# Substitutions in a minibinder against Cys-tRNA(Pro)/Cys-tRNA(Cys) deacylase

The target was Cys-tRNA(Pro)/Cys-tRNA(Cys) deacylase from an Erysipelotrichaceae bacterium.

Target sequence: MDKTNALRILDKAKIPYTLHTYESDGIALDAIEVSHRIHESIDKVYKTLIGVGASKRYIVLVINGADEVDLKKAALFLNEKNLELIPVLSLLSVSGYVRGGCSPVGMKKQFTTVFDEKILNLDRVIVSAGRIGLQMELESKTLIACVDGKVADLVKTKAFI

Starting binder: QRRRRMSRSEILREIEMLLRMLGYPEEEIRAIIERARRMSDEKLQRLYERLKKQADNNKERYI

This is the structural model for those sequences.
């Protein structure tokens, strides 16, 4: 199997990681189902989203797989007038990754990357390794440093009644 | 009168359309369809239902 761009970068930097694989018949699965298939807590499984700001810059947003991004919080942190998620049909051309295989590491260009602050509660985090069916687990602070990442509150609060 | 069931070819065309709507690149769609042609009727139906659910949820999230 050819290594992904994400894994090549980690190997070149000599960053240790553990791989998790799961069968999906080539289909993207949501993060909760991925967590079950790899037998890991959803608290450790993070998904990667890409937005575009009013300035036309692309922004990589990394949040827990069970959370929903709060684009207003993200825009405020980044001093963008607004922020929208890119269309799913644009993901491959922008990032070099397919849906369900989007790693925060090894994208086509260096994008501003922001991690949700809950990642700071973890010693290790699991993110896509850049292919459907392949997750990589590594030290959370090492992942953030690898992509020169920023940290902010990025997620919607859950309402309770 | 009995409800008409989709043929395997109809299901495969629907899967292909859903994969495009969900942003899969053409070479991945080709590979998935080749695999799906070899699936049992039951597994093929489950794949269709999963993709349909994914497409429906995607619409509702970004209106």
């Amino acid at each position: 199997m050819d290594k992904t761009n994400a894994l090549r970068i980690l190997d070149k930097a000599k960053i240790p990681y553990t791989l998790h694989t799961y069968e999906s018949d080539g289909i993207a699965l949501d993060a909760i189902e991925v967590s079950h298939r790899i037998h890991e807590s959803i608290d450790k499984v993070y998904k990667t989203l890409i937005g575009v700001g009013a300035s036309k810059r692309y922004i990589v947003l990394v949040i827990n797989g069970a959370d929903e991004v709060d684009l207003k919080k993200a825009a405020l942190f980044l001093n963008e007038k607004n922020l929208e998620l890119i269309p799913v049909l644009s993901l491959l051309s922008v990032s070099g990754y397919v849906r369900g295989g989007c790693s925060p590491v090894g994208m086509k260009k260096q994008f501003t990357t922001v991690f949700d602050e809950k990642i700071l509660n973890l010693d290790r985090v699991i993110v896509s390794a850049g292919r459907i069916g392949l997750q990589m687990e590594l030290e959370s602070k090492t992942l953030i440093a690898c992509v020169d990442g920023k940290v902010a509150d990025l997620v919607k609060t859950k309402a309770f009644i | 009168q009995r409800r008409r069931r989709m043929s395997r070819s109809e299901i495969l065309r629907e899967i292909e359309m859903l994969l495009r709507m969900l942003g899969y690149p053409e070479e991945e769609i080709r590979a998935i369809i080749e695999r799906a042609r070899r699936m049992s009727d039951e597994k093929l139906q489950r794949l269709y239902e999963r993709l349909k659910k994914q497409a429906d949820n995607n619409k509702e999230r970004y209106i």

All structures and outcomes here come from computed predictions, and no affinity was measured.

## The binder's tail and the target's D25–A28 loop

The first candidate carried Q54->K and Y62->W. Binder Q54 had hydrogen-bonded to the backbone of target A28, and Y62, in the C-terminal tail, had rested on target L85. Predicted binding after these substitutions was much weaker. No reliable pose emerged, so the loss could not be traced to either position, and the starting binder remained the working design.

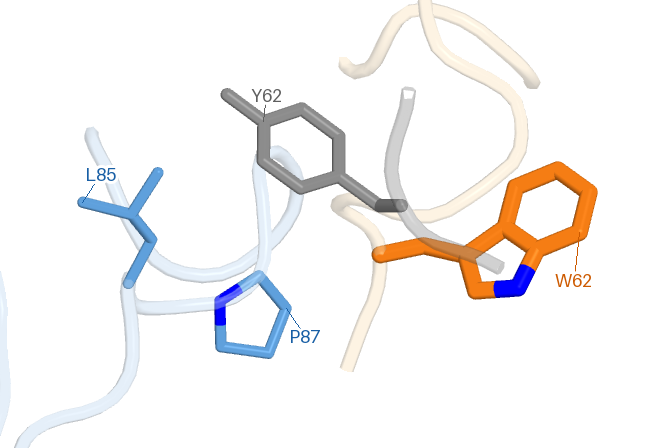
Y62->W overlaid on the earlier pose near target L85 and P87, with the old side chain gray, the new one orange and target residues blue. In every panel, a dashed line is a polar contact in that particular model; the text goes by what most predictions agree on, which may be fewer bonds.

Next came L47->M in helix 3, where the leucine had lain against target I27. Upon this substitution, the complex was predicted to form more readily. Methionine kept that contact, while binder Y24 reached target I132 and binder R50 reached I27. An unbranched, flexible side chain may have let its neighbors settle more closely around the target loop. This became the working design.

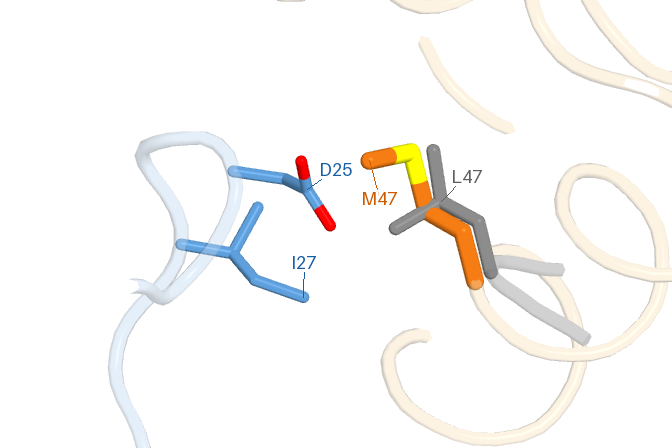
L47->M beside target D25 and I27.

Y24->W, E28->Y and R35->Y were then combined. Binder Y24 had touched target I27 and I132 and hydrogen-bonded to the A28 backbone. E28 had grazed target V98, and R35 had lain along target D25, bonding to its backbone. As a result of these substitutions, much predicted affinity was lost. The model found no dependable placement, perhaps because the new rings crowded the site and displaced polar contacts, and the candidate was dropped.

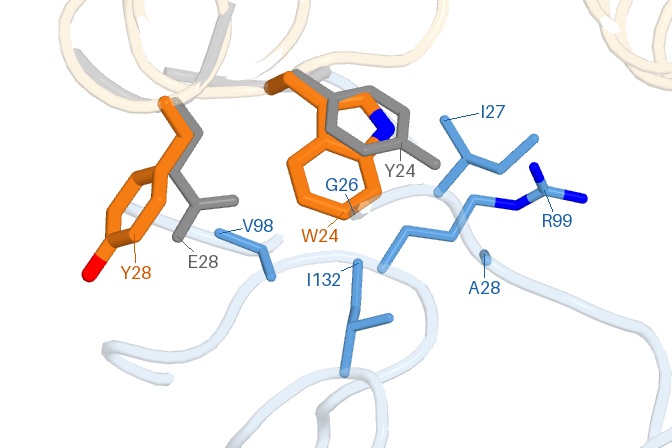
Y24->W and E28->Y overlaid on the earlier pose near target G26, I27, A28, V98, R99 and I132.

The following candidate paired E28->N, at the glancing contact with target V98, with M39->R, in a loop that had leaned on target D25. Once these were made, the binder was expected to grip about as tightly as the working design. N28 still only grazed V98. R39 formed a salt bridge with D25 and binder M47 reached it too, but binder K43 lost its own bridge there, and the Y24–I132 and R50–I27 contacts lapsed. The gains and losses seemed to cancel, and neither substitution was kept.

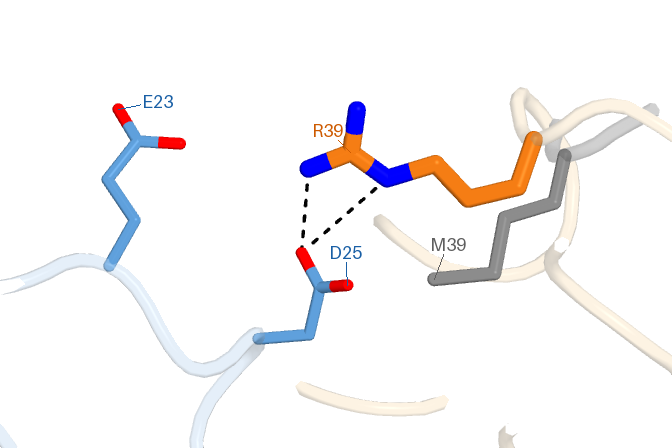
M39->R near target E23 and D25.

R35->K came together with R61->H. Binder R35 had held the backbone of target D25, while R61 had brushed target L49 and L85. The pair appeared strongly unfavorable to predicted binding and was discarded. H61 settled against L85 and made a backbone hydrogen bond to target R99, but K35 had no lasting contact. Lysine is shorter than arginine and lacks its broad hydrogen-bonding head, which may explain the loss, though it was not tested alone.

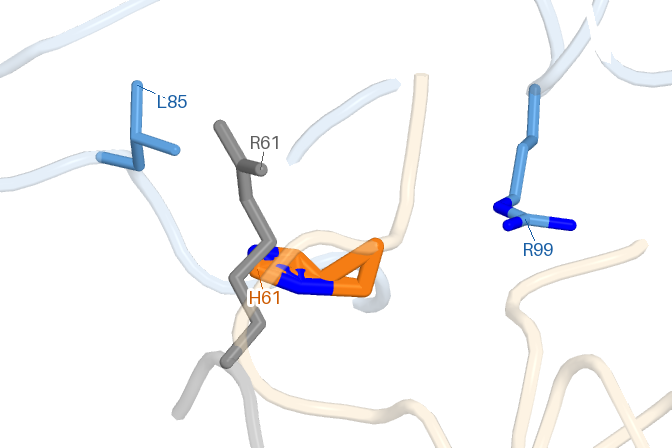
R61->H near target L85 and R99, with the old binder overlaid on the new pose.

## The rim near target V88 and L89

R20->P altered a helix 1 residue that had only skimmed target L89. It had a neutral influence on predicted binding. Proline skimmed L89 too, and binder Y24 slipped off target I132. The position seemed to contribute little, and R20 was retained.

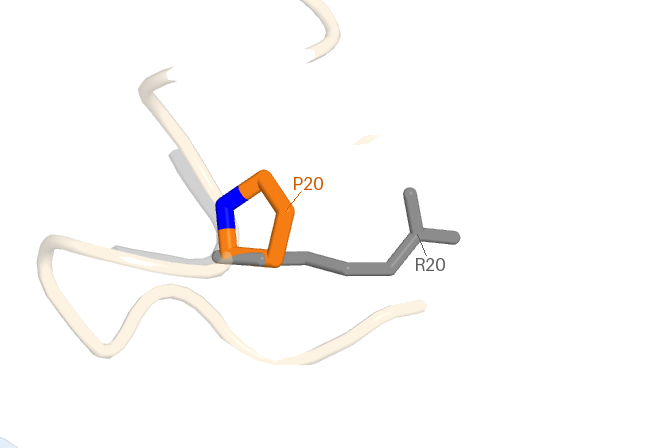
R20->P, with no target residue close enough to be drawn.

N58->L changed a loop residue that had lightly touched target V88 and R99. Modelled binding afterward was about the same. Leucine nestled against V88, and binder Q54 gained a hydrogen bond to R99. These additions did not explain the flat result, and the working design kept N58.

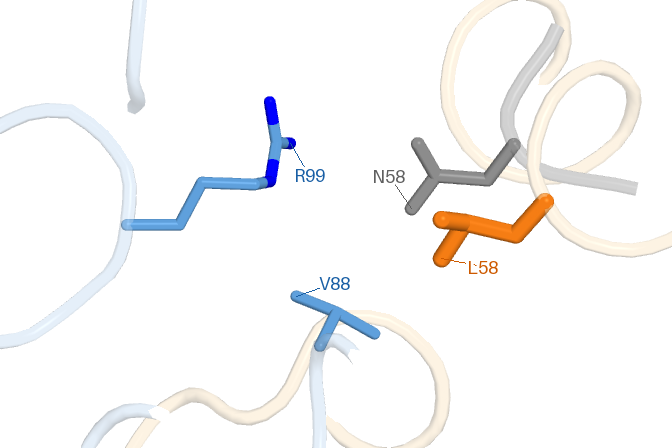
N58->L near target V88 and R99.

## Around target I27 and V98

I32->V and R50->I were tried together. Binder I32, in helix 2, had covered target G26 and I27. R50, in helix 3, had touched target I27 and L29 and formed a salt bridge with E33, but also sat near the like-charged target R37. Upon these substitutions, the modelled complex formed more readily. V32 kept the same partners, and binder I50 retained I27 and L29 while shedding both charge interactions. Hydrophobic packing without repulsion may have outweighed the lost bridge, although valine's share was not separable. Both entered the working design.

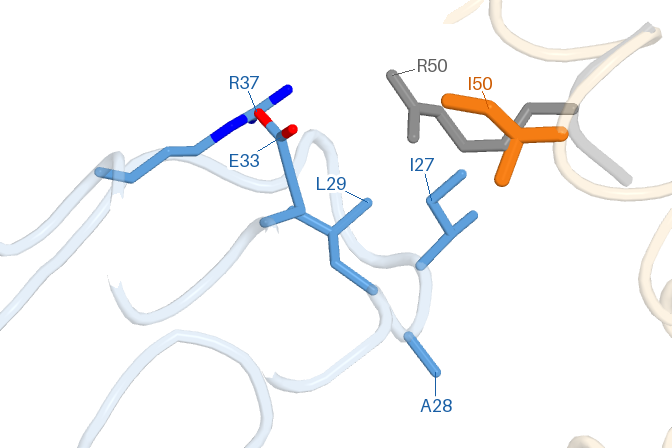
R50->I among target I27, A28, L29, E33 and R37.

Y24->W was then made alone, replacing the tyrosine that had lain against target I27 and bonded to the A28 backbone. As a result, predicted affinity fell sharply. No trustworthy pose remained, so this substitution was enough by itself to unsettle the model. Tryptophan is bulkier and lacks the hydroxyl, and it probably could not reproduce tyrosine's fit. Y24 stayed.

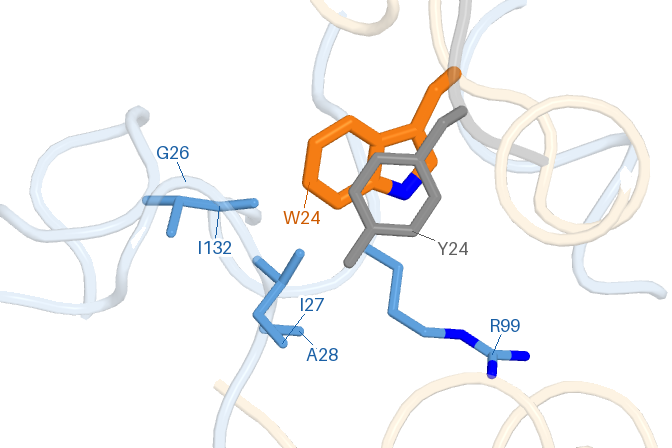
Y24->W near target G26, I27, A28, R99 and I132.

The next candidate combined E28->M, E42->A and K43->R. Binder E28 had grazed target V98, E42 had made no lasting contact, and K43 had formed a salt bridge with target D25. Once these were made, the binder was predicted to grip more tightly than the working design. M28 lay firmly against V98, R43 preserved the bridge, and A42 stayed clear of the target. Methionine plausibly suited a valine neighbor better than glutamate or the earlier asparagine, but its effect was not isolated. All three were carried forward.

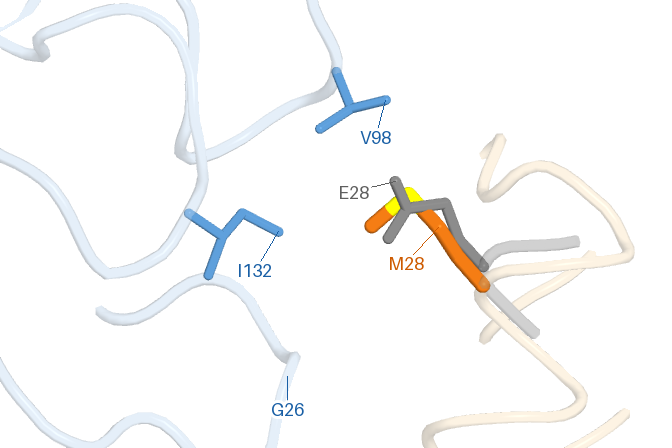
E28->M near target G26, V98 and I132.

## The binder's ends and outer positions

M6->L and I63->F changed residues near opposite ends of the binder, neither in steady contact with the target. The pair seemed inconsequential for predicted binding. Neither new side chain engaged the target in this model, and the pair was set aside.

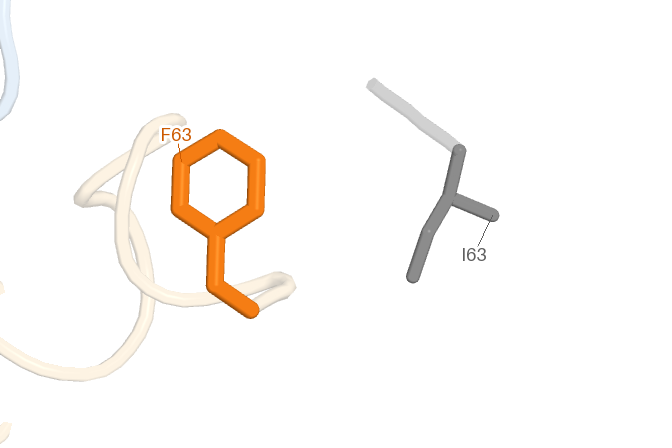
I63->F, with the old binder overlaid on the new pose and no target residue close enough to be drawn.

Y62->E replaced a tail residue that by then only brushed target L85. Its influence on computed binding was neutral. Glutamate made no lasting contact, suggesting that the ring had been contributing little. The working design was unchanged.

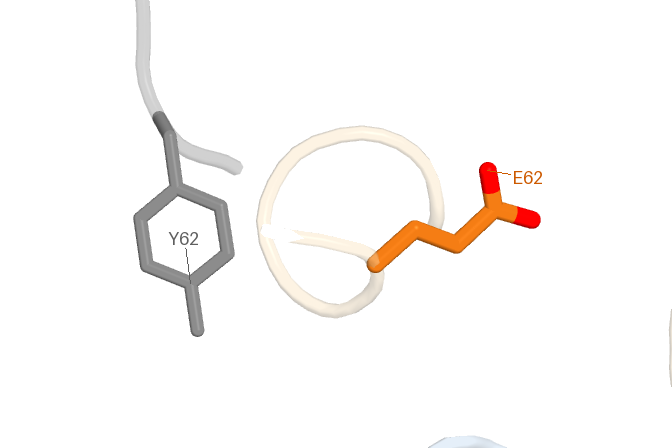
Y62->E, with the old binder overlaid on the new pose and no target residue close enough to be drawn.

A55->V enlarged a helix 3 residue that had no steady partner on the target. Predicted binding after it was essentially the same. Valine found no partner either, and it was not adopted.

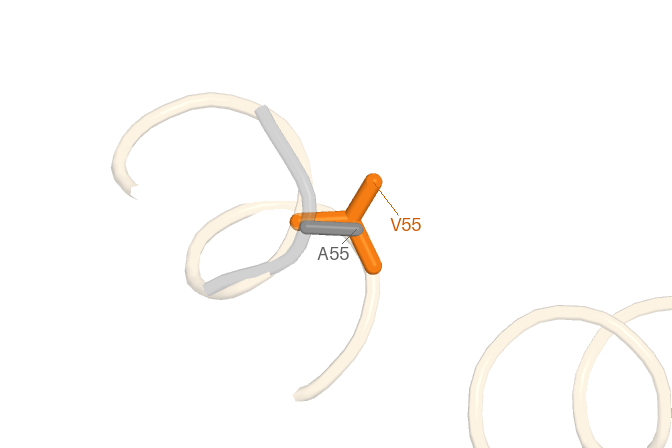
A55->V, with no target residue close enough to be drawn.

E16->R in helix 1 and E27->H in helix 2 removed binder glutamates that had not engaged the target. Upon these substitutions, the complex was predicted to form about as readily. Both replacements stayed out of contact, so local charge seemed to matter little, and neither was kept.

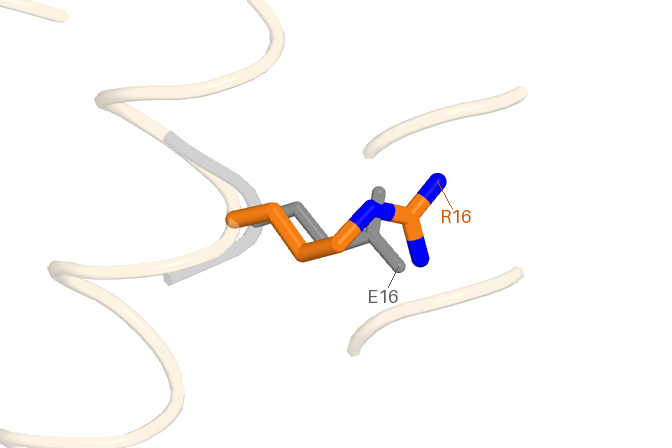
E16->R, with no target residue close enough to be drawn.

## The binder's 22–24 stretch and the faces around it

L22->V was paired with L51->R. Binder L22, in helix 1, had lightly touched target V88 and R99, and L51, in helix 3, had pressed against target I27. As a result of the pair, a large amount of predicted affinity was lost. No reliable pose was found. A charge beside I27 could have disrupted the hydrophobic contact, and a branched valine could have disturbed helix 1. Both leucines were retained.

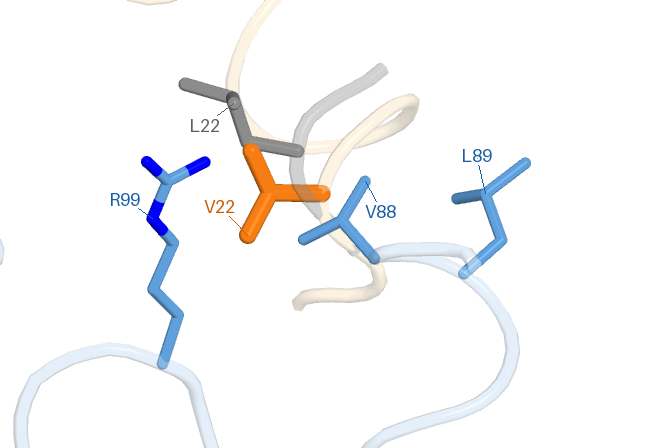
L22->V overlaid on the earlier pose near target V88, L89 and R99.

Y24->F, M39->D and R61->S followed. Binder Y24 had engaged target I27 and the A28 backbone, M39 had leaned on target D25, and R61 had no steady contact. Once these were made, the binder was expected to grip far more loosely than the working design. F24 touched target I132 instead and lacked the hydrogen bond, while D39 put a negative charge beside D25. Binder V32 lost its packing against I27, and R35 against D25. S61 brushed target L49 and L85, and binder I63 reached target L49 and L91. The missing hydroxyl and the repulsion were both plausible causes, and the candidate was dropped.

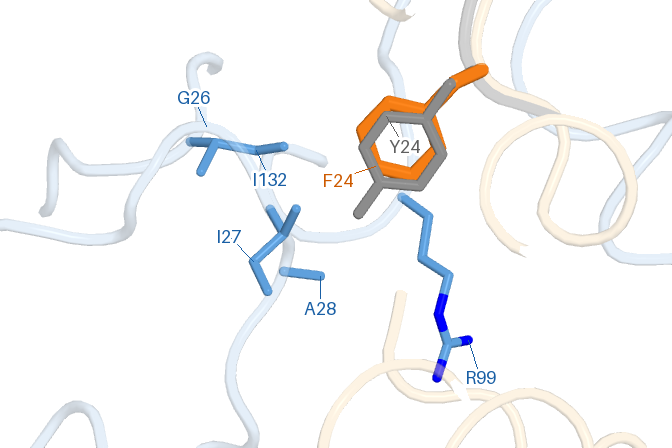
Y24->F near target G26, I27, A28, R99 and I132.

Another candidate joined G23->L, R35->Y and N58->F. Binder G23 had skimmed target L89, R35 had packed and hydrogen-bonded at target D25, and N58 by then rested on target V88. The combination appeared very unfavorable to modelled binding and was not kept. The pose shifted, with L23 meeting V88 and L89, F58 only grazing target R99, and binder R43 bridging to target E23. Y35 touched D25 without the hydrogen bond, and binder P25 left target V98. Losing that bond, or the loop flexibility of glycine, may have been responsible.

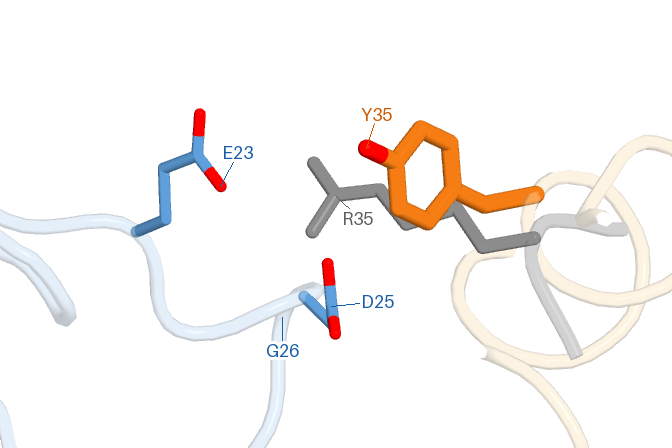
R35->Y near target E23, D25 and G26.

## The C-terminus and the target's T48–I50 strand

R3->S was combined with I63->F, at two loop positions that had made no steady contact with the target. Together they favored predicted binding. S3 stayed unengaged, but the pose shifted and F63 nestled among target T48, L49, V88, L91 and C102, its backbone hydrogen-bonding to the backbones of target I50 and I86. Binder K59 gained a salt bridge to target E68, while binder Y24 and E60 engaged target R99. An anchored tail probably supplied the gain. However, the same phenylalanine had stayed unengaged alongside M6->L, and the contacts did not explain the difference. This became the working design.

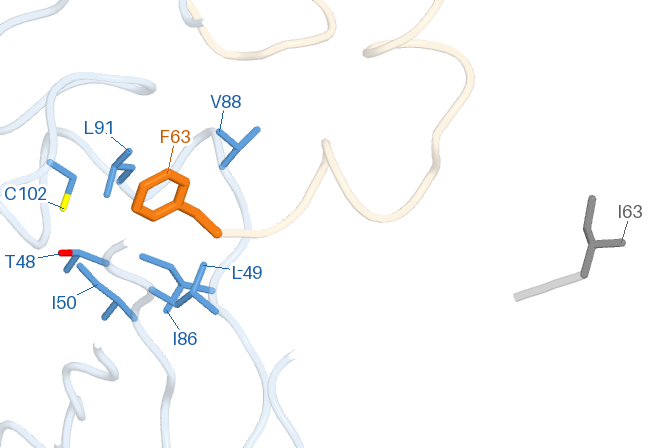
I63->F among target T48, L49, I50, I86, V88, L91 and C102, with the old binder overlaid on the new pose.

Y24->W was then paired with F63->N. Binder Y24 had touched target I27 and R99 and bonded to A28, while F63 had occupied the site around target L49, V88 and L91. Predicted binding after these substitutions was much weaker. W24 met target G26, I27 and I132 without the A28 bond, and N63 merely brushed target L49 and L85. The contacts of binder L22 with R99 and of K59 with E68 also disappeared. A small polar side chain likely suited the hydrophobic site poorly, but tryptophan had already been damaging alone, so asparagine's share was uncertain. Neither was kept.

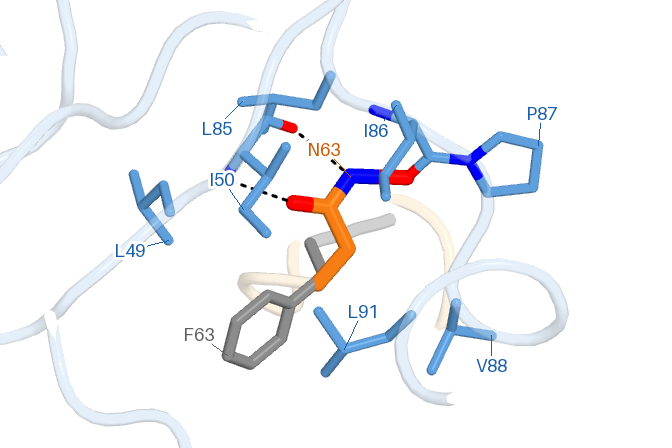
F63->N near target L49, I50, L85, I86, P87, V88 and L91.

## What the target wants from a binder

The best design carried R3->S, E28->M, I32->V, E42->A, K43->R, L47->M, R50->I and I63->F. Its interface was modelled with confidence, and its predicted binding was far better than that of the starting binder.

Final binder: QRSRRMSRSEILREIEMLLRMLGYPEEMIRAVIERARRMSDARLQRMYEILKKQADNNKERYF

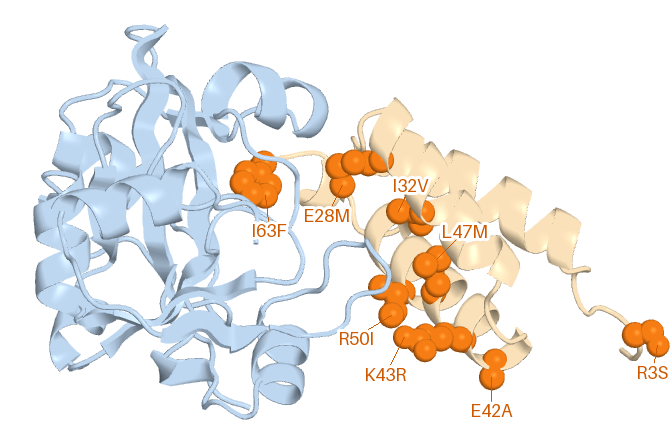
The whole final complex, with the target pale blue, the binder pale orange and side chains that differ from the start as orange spheres.

The predictions favored a hydrophobic cradle for target I27, built from binder Y24, V32, M47, I50 and L51, with P25 and M28 covering target V98. Tyrosine was preferred at binder position 24, where neither tryptophan nor phenylalanine showed its hydrogen bond to the target A28 backbone. Binder Q54 bonded to that backbone as well.

The target's acidic residues were best met by arginines, with binder R35 holding the D25 backbone and E23, and R43 bridging to D25. At the tail, the models favored an aromatic residue at position 63 in the site lined by target L49, V88 and L91, supported by backbone hydrogen bonds and by salt bridges from binder K59 to target E68 and binder E60 to target R99, though phenylalanine did not seat there in every model.

The predictions argued most clearly against tryptophan at 24. Replacing R35, placing an acid at 39, introducing a charge at 51 or 54, and putting asparagine at 63 also accompanied large predicted losses, but only in combination with other substitutions. Changes at positions that stayed out of contact, such as 16, 27 and 55, made little predicted difference.